Researcher: What surface does the binder cover on this target, a putative PIN-family toxin from Candidatus Margulisiibacteriota?

The target: MRIVLDNNVIVSAFIFKGQSLNFLKKNVSNNDITIITCREIIDELVRILSYPKFNLSPQNIKDILHWYINNTLLVYIDEYIEVVAADPSDNIFISCAVEGNASYIISGDKHLLNLQKFRNVIITSQNKFFP

The starting binder: MREFYLRKFQKAYKGLVDYYEKNKDKMTKLQQLLLIAQIYEAAVFIRRLKNGEPITLNMVAMFFKHQGDVLKAVGNEDYKDFYKEYRKVKKLMQ

The predicted pose of the binder on its target:
Amino acid sequence: MRIVLDNNVIVSAFIFKGQSLNFLKKNVSNNDITIITCREIIDELVRILSYPKFNLSPQNIKDILHWYINNTLLVYIDEYIEVVAADPSDNIFISCAVEGNASYIISGDKHLLNLQKFRNVIITSQNKFFP
Amino acid sequence: MREFYLRKFQKAYKGLVDYYEKNKDKMTKLQQLLLIAQIYEAAVFIRRLKNGEPITLNMVAMFFKHQGDVLKAVGNEDYKDFYKEYRKVKKLMQ
Repeated sequence: MRIVLDNNVIVSAFIFKGQSLNFLKKNVSNNDITIITCREIIDELVRILSYPKFNLSPQNIKDILHWYINNTLLVYIDEYIEVVAADPSDNIFISCAVEGNASYIISGDKHLLNLQKFRNVIITSQNKFFP
Repeated sequence: MREFYLRKFQKAYKGLVDYYEKNKDKMTKLQQLLLIAQIYEAAVFIRRLKNGEPITLNMVAMFFKHQGDVLKAVGNEDYKDFYKEYRKVKKLMQ
């Protein structure tokens, strides 16, 4: 099964740790789960991790990116899908999920969660994801 | 087709590493990190192909597009050559 992670799941796991870190470790080690990503998601993650409020060193960000890129499957988006005009970043996660045939998007973002699903892709929170 | 494009990807990867090492002090931190992310992705992509993962024309086209996008973002004029390769591959898909 393929899933897409909203970037806030990664940020929560590496900066605030706790339940998000446990969620990430559990799903990375599950042979039945493949976490997919795309270049556009990675570029957004770079920007978020670079926000001064997180006080991350360049080396910390490189280590997070190295782990992330090596523990995800890169999908190449051929056609961008525009579902949410007000939030372009939400469309990146939807586009990645559709192109990569993902079953789920895991997000804490209310705008994404309010969609509940798009085509065959279910949008849910990490505490409601039971594969 | 596989060996032809694999050689192009390896050359592109080496070009990224060489450019980063030569120019990192002239780039912003964001530019450095975007370039580093592309280096990591190119390395993983090349490893997958060497391990026998199937390659599609879409994967080839998007690799060239993403390579061009990153080079443009860091001010490397070689981005134009990668966009030409992107368009050439997209034409083959038609």

Modeller: It covers target helices running from R39 to S50 and P58 to I69, plus a loop bearing L74, Y76 and D78, mainly using its own helices 2 and 3. All structures and outcomes here are computed predictions of the interface, not measurements.

Researcher: Take the starting binder as the template. In helix 2, Y40 rests on target L65, H66 and I69, while R48 grazes target L73 and L74. What about Y40->F with R48->Q?

Modeller: The mutant scores far below the template. F40 loses target L65, Q48 has no steady partner, and binder K90 loses its salt bridge to target D78. Either substitution could be responsible.

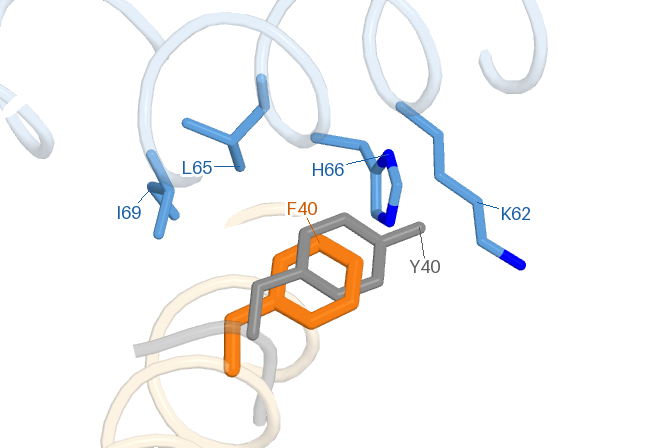
Y40->F beside target K62, L65, H66 and I69, with old side chains gray, new ones orange and target residues blue. Each close-up shows one of several predicted models, with close polar atoms joined by dashes; the description keeps to bonds found in a majority of the models.

Researcher: Also in helix 2, I36 touches target K62 and Q38 hydrogen-bonds to target R39. And I36->V with Q38->A?

Modeller: That comes out ahead in the prediction and becomes the template. V36 keeps its contact, while A38 only brushes target R39. The contacts don't explain the gain.

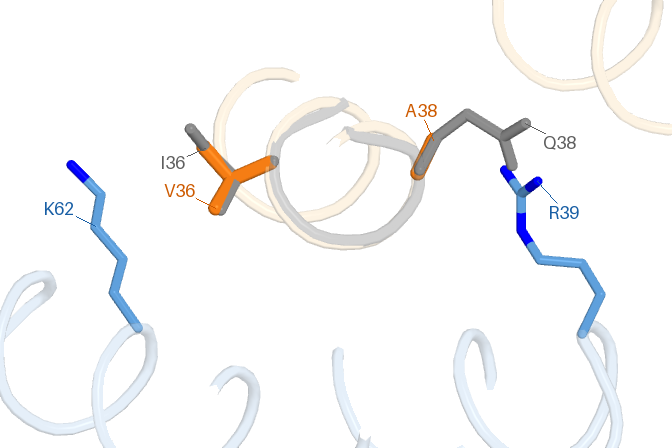
I36->V and Q38->A with target R39 and K62.

Researcher: K29, in helix 2, lies against target P58, and Y40 against L65, H66 and I69. How do K29->T and Y40->N fare?

Modeller: The modelled interface deteriorates sharply. T29 keeps its partner. N40 hydrogen-bonds to target H66 but loses L65, so a small polar side chain probably covers this largely nonpolar patch poorly.

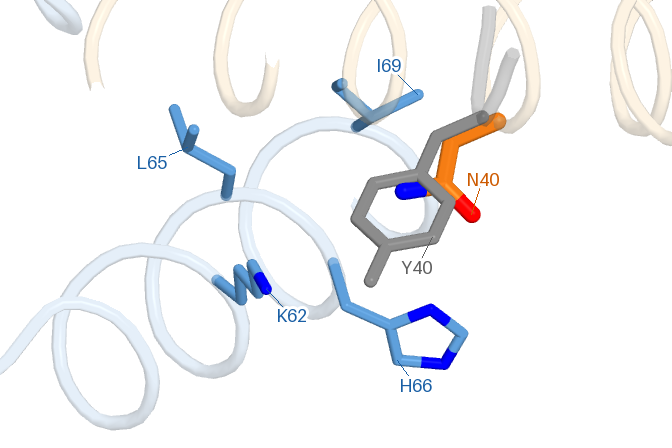
Y40->N with target K62, L65, H66 and I69.

Researcher: V36 meets target K62, Y40 covers that same patch, and E41, also in helix 2, forms a salt bridge with target R39. What of V36->T, Y40->F and E41->K?

Modeller: It is far inferior by the score, and the binder sits differently. T36 hydrogen-bonds to target H66, F40 hardly makes contact, and K41 moves to target N70. Reversing the charge facing an arginine is a likely contributor.

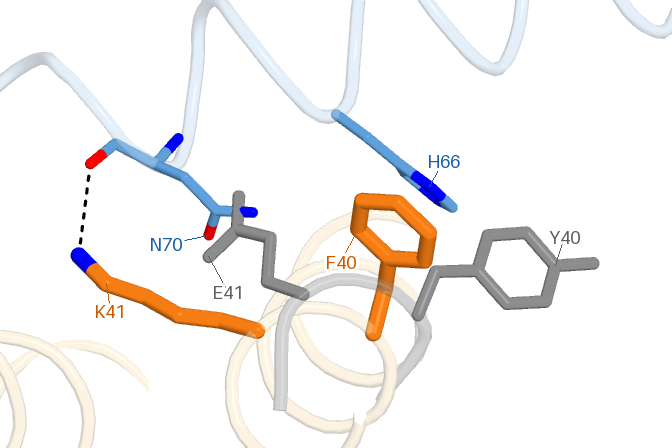
Y40->F and E41->K near target H66 and N70, with the old binder laid onto the new pose.

Researcher: Consider E41->Q, N58->F and M62->K. E41 has its salt bridge; in helix 3, N58 skims target Y76 and D78, and M62 leans on Y76.

Modeller: The mutant falls far behind in the prediction. The pose shifts, and none of the new residues holds a steady contact. Losing both the charge pair and methionine's nonpolar packing plausibly unseats it.

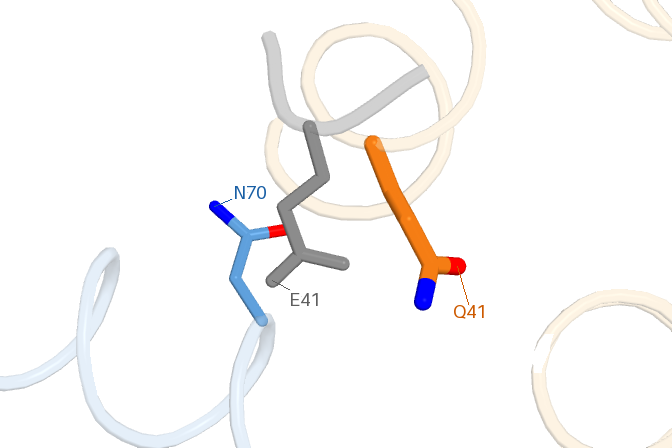
E41->Q and target N70, with the old binder laid onto the new pose.

Researcher: L33, in helix 2, contacts target I61 and K62; K88, in helix 4, has no steady partner. What do L33->G and K88->E do?

Modeller: The modelled interface improves, so both enter the template. G33 makes little contact and E88 none, but binder K29 now reaches target S50, I61 and the backbone of L56. Removing the leucine may let the helix settle closer.

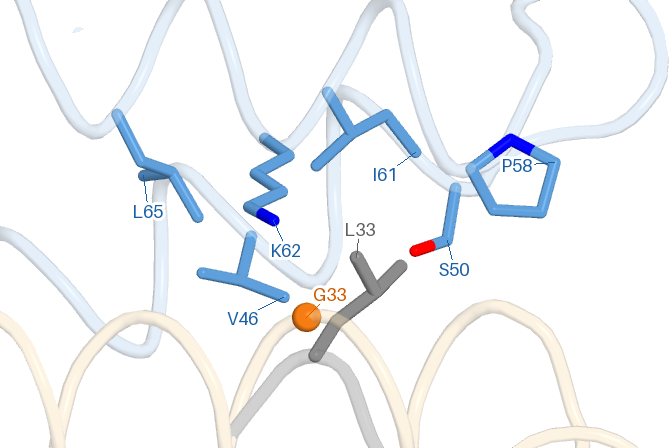
L33->G among target V46, S50, P58, I61, K62 and L65.

Researcher: Y40 now spans target K62, L65, H66 and I69. F45, in helix 2, rests on target Y76, and V70, in helix 3, grazes target R39. How about Y40->F, F45->L and V70->A?

Modeller: This is superior by the score and takes over as the template. Each position keeps its partners, leaving the gain unexplained. F40 evidently can cover this patch, which points suspicion in the first mutant toward R48->Q, though the background differs.

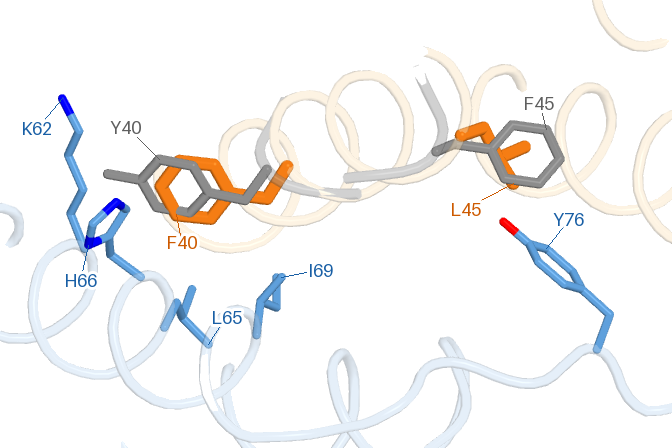
Y40->F and F45->L with target K62, L65, H66, I69 and Y76.

Researcher: In helix 3, N58 touches target D78, M62 touches Y76, and Q67 brushes R39. What follows from N58->F, M62->H and Q67->Y?

Modeller: It scores below the template. F58 and H62 both contact target Y76 and D78, with H62 hydrogen-bonding to D78; Y67 remains marginal. Rigid rings may fit this loop less comfortably, despite the extra contacts.

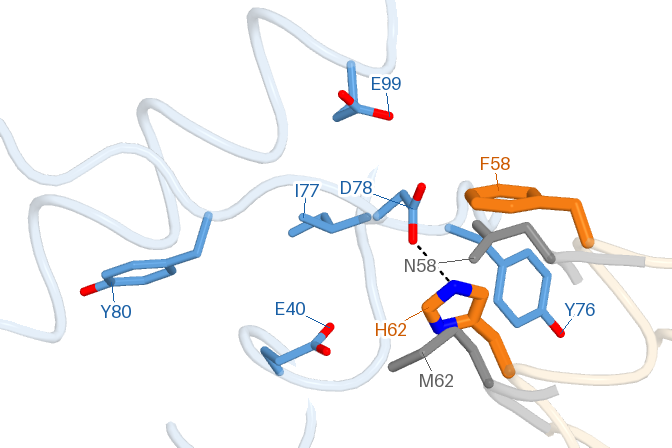
N58->F and M62->H with target E40, Y76, I77, D78, Y80 and E99.

Researcher: In helix 2, A37 lightly touches target R39, I42 and D43, and R48 hydrogen-bonds to the backbone of target L74. And A37->Q with R48->M?

Modeller: The prediction puts it well behind. Q37 presses on target R39 and I42, binder L34 loses its backbone hydrogen bond to R39, and M48 has no steady partner. Crowding and the loss of arginine's hydrogen bond could both matter.

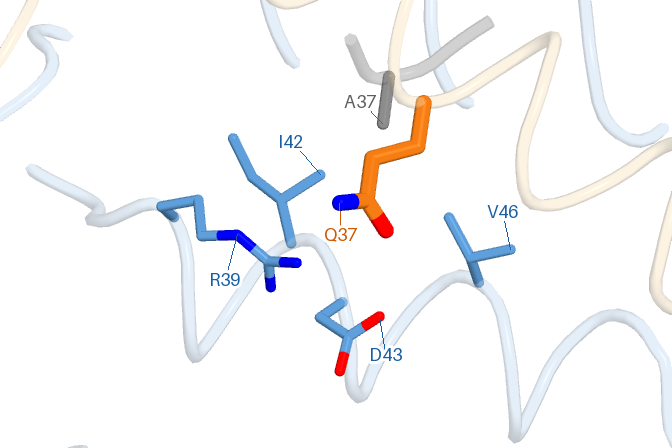
A37->Q with target R39, I42, D43 and V46.

Researcher: Q32, in helix 2, sits against target P58. E41 pairs with target R39 and hydrogen-bonds to Y76. What about Q32->Y and E41->M?

Modeller: It scores far lower, and the prediction cannot place the binder reliably. Methionine can make neither of glutamate's polar interactions, a likely cause, though the tyrosine may contribute.

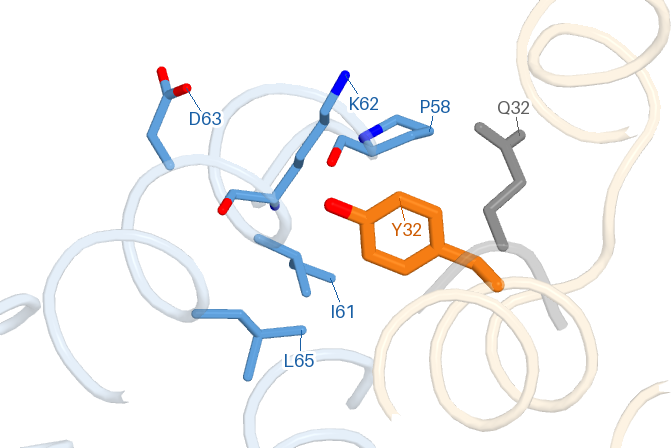
Q32->Y near target P58, I61, K62, D63 and L65, with the mutant laid onto the template's pose.

Researcher: Take L34->Q, L45->N and H66->R. L34, in helix 2, lies on target D43 and V46, L45 on Y76, and the binder's H66, in helix 3, on R39 and Y76.

Modeller: The modelled interface deteriorates. Q34 makes only glancing contact, N45 hydrogen-bonds to target Y76, and R66 leaves that ring, touching target R39 and E40. Polar contacts seem a poor trade for the packing.

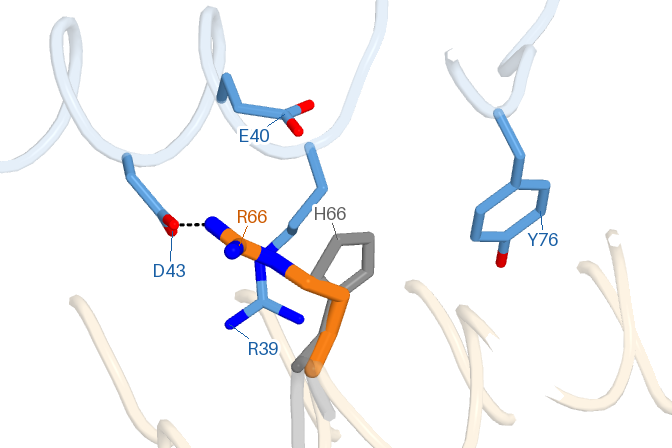
H66->R with target R39, E40, D43 and Y76.

Researcher: L45 rests on target Y76, which F63, in helix 3, only skims. What of L45->I and F63->M?

Modeller: They score about level with the template, which stays. Both contact target Y76, and I45 adds L74. The ring appears to accept varied nonpolar neighbours.

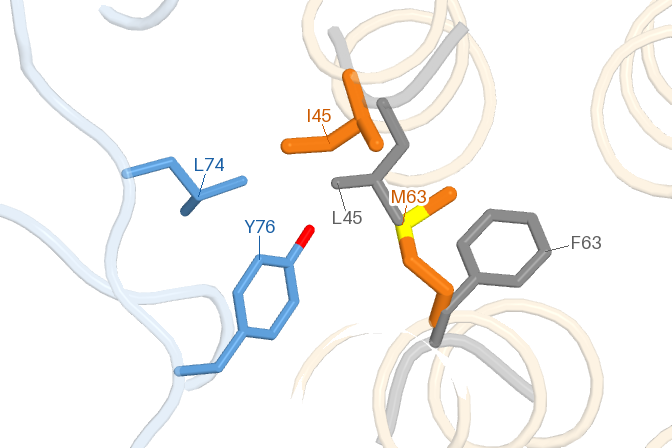
L45->I and F63->M with target L74 and Y76.

Researcher: N58 meets target D78, and Q67 grazes R39. How do N58->H and Q67->A compare?

Modeller: The prediction is essentially unchanged, so neither is kept. H58 adds a hydrogen bond to the backbone of target I77, without evident benefit. A67 remains peripheral.

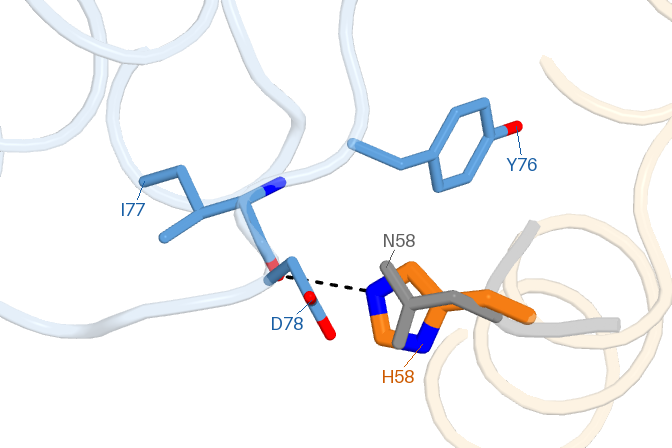
N58->H with target Y76, I77 and D78.

Researcher: Y20, in helix 1, brushes target K62, and A37 brushes R39, I42 and D43. And Y20->L with A37->H?

Modeller: That is inferior by the score. L20 loses contact. H37 hydrogen-bonds to target D43, but binder L34 again loses its backbone bond to target R39, suggesting little room at position 37.

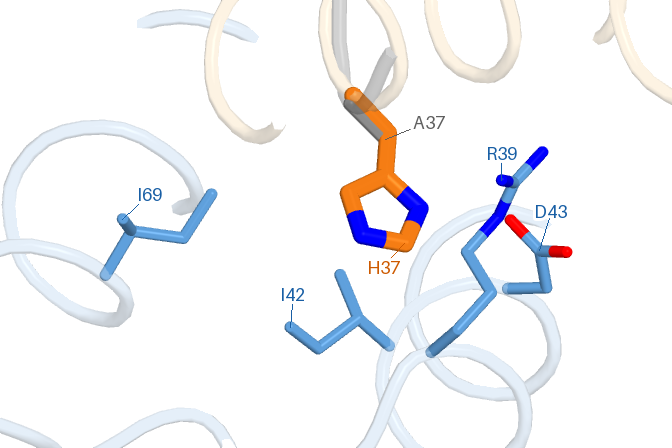
A37->H with target R39, I42, D43 and I69.

Researcher: V44, in helix 2, skims target I69 and L74; L45 touches Y76, and N58 touches D78. What about V44->I, L45->R and N58->D?

Modeller: The mutant comes out behind in the prediction. I44 settles on target I69, and R45 hydrogen-bonds to Y76 and the L74 backbone. However, D58 sits near target D78, and their repulsion may outweigh those additions.

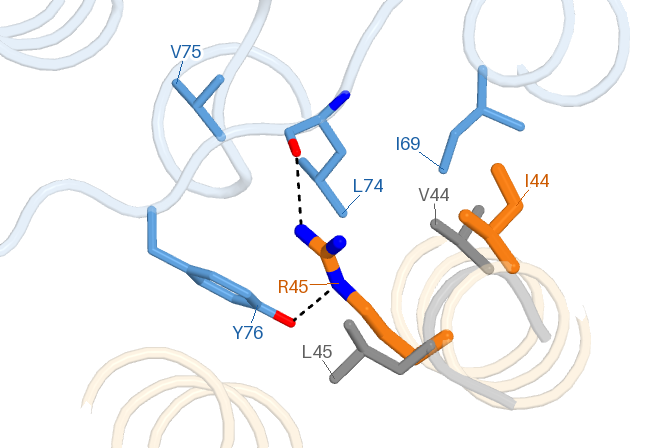
L45->R and V44->I with target I69, L74, V75 and Y76.

Researcher: Q32 contacts target P58, and A38 just reaches R39. What do Q32->I and A38->Q do?

Modeller: The score barely moves, and the template stands. I32 adds target K62, which binder F40 loses, and Q38 restores the hydrogen bond to target R39. Both positions seem tolerant.

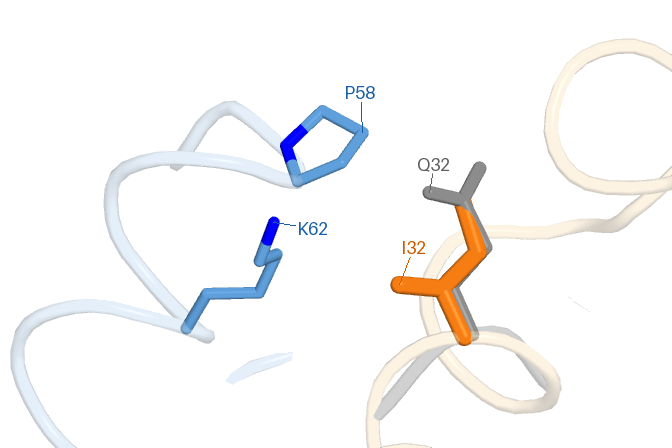
Q32->I with target P58 and K62.

Researcher: K29 reaches target S50, P58, I61 and the L56 backbone. L30, beside it, covers target V46, R47 and S50. How do K29->P and L30->A fare?

Modeller: It is roughly a tie by the score, so the template remains. P29 keeps only target P58, and A30's backbone hydrogen-bonds to target S50. The long side chains here seem dispensable.

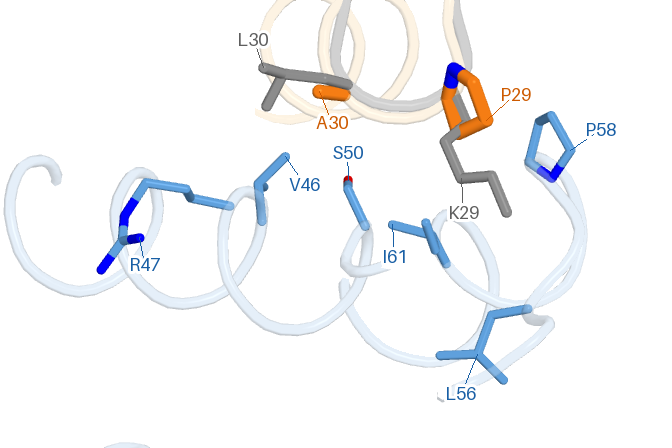
K29->P and L30->A with target V46, R47, S50, L56, P58 and I61.

Researcher: G33 lies close to target V46, I61 and L65, L34 rests on D43 and V46, and N58 on D78. What about G33->M, L34->E and N58->E?

Modeller: It scores far below the template, with no dependable placement of the binder. Each glutamate would face a target aspartate, and methionine may crowd position 33, but their effects can't be separated.

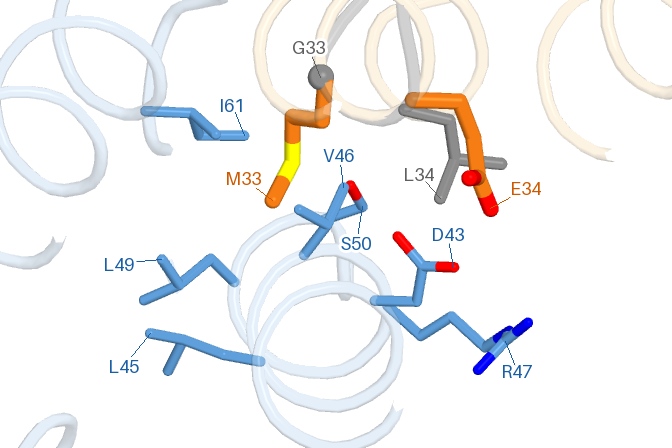
G33->M and L34->E near target D43, L45, V46, R47, L49, S50 and I61, with the mutant laid onto the template's pose.

Researcher: Which design is best overall?

Modeller: The standing template, carrying L33->G, I36->V, Q38->A, Y40->F, F45->L, V70->A and K88->E. It scores far above the start, with a confidently predicted interface.

Its sequence: MREFYLRKFQKAYKGLVDYYEKNKDKMTKLQQGLLVAAIFEAAVLIRRLKNGEPITLNMVAMFFKHQGDALKAVGNEDYKDFYKEYREVKKLMQ

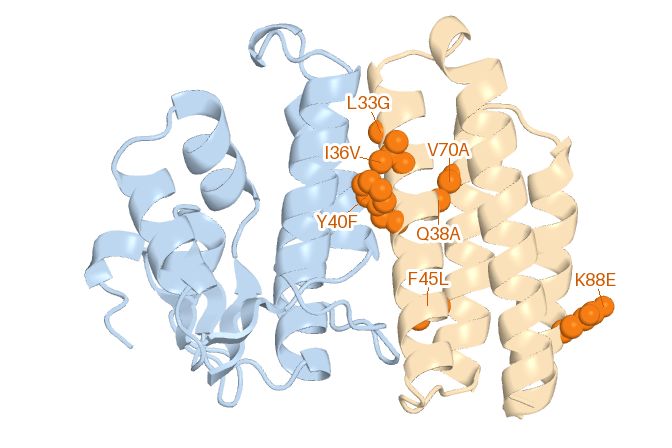
The final complex, target pale blue and binder pale orange, with side chains that differ from the start as orange spheres.

Researcher: So what does this target want from a binder?

Modeller: Substitutions came in groups, so these are inferences. The predictions favor an aromatic at binder position 40 over target L65, H66 and I69, glutamate at 41 pairing with target R39, and arginine at 48 reaching the target L74 backbone. They favor leucine at 34 against target V46, nonpolar residues at 45 and 62 with histidine at 66 around target Y76, and small residues at 33 and 37. They disfavor replacing E41 or R48, enlarging A37, trading nonpolar packing for polar contacts, and placing acids at binder positions 34 or 58, opposite target D43 and D78.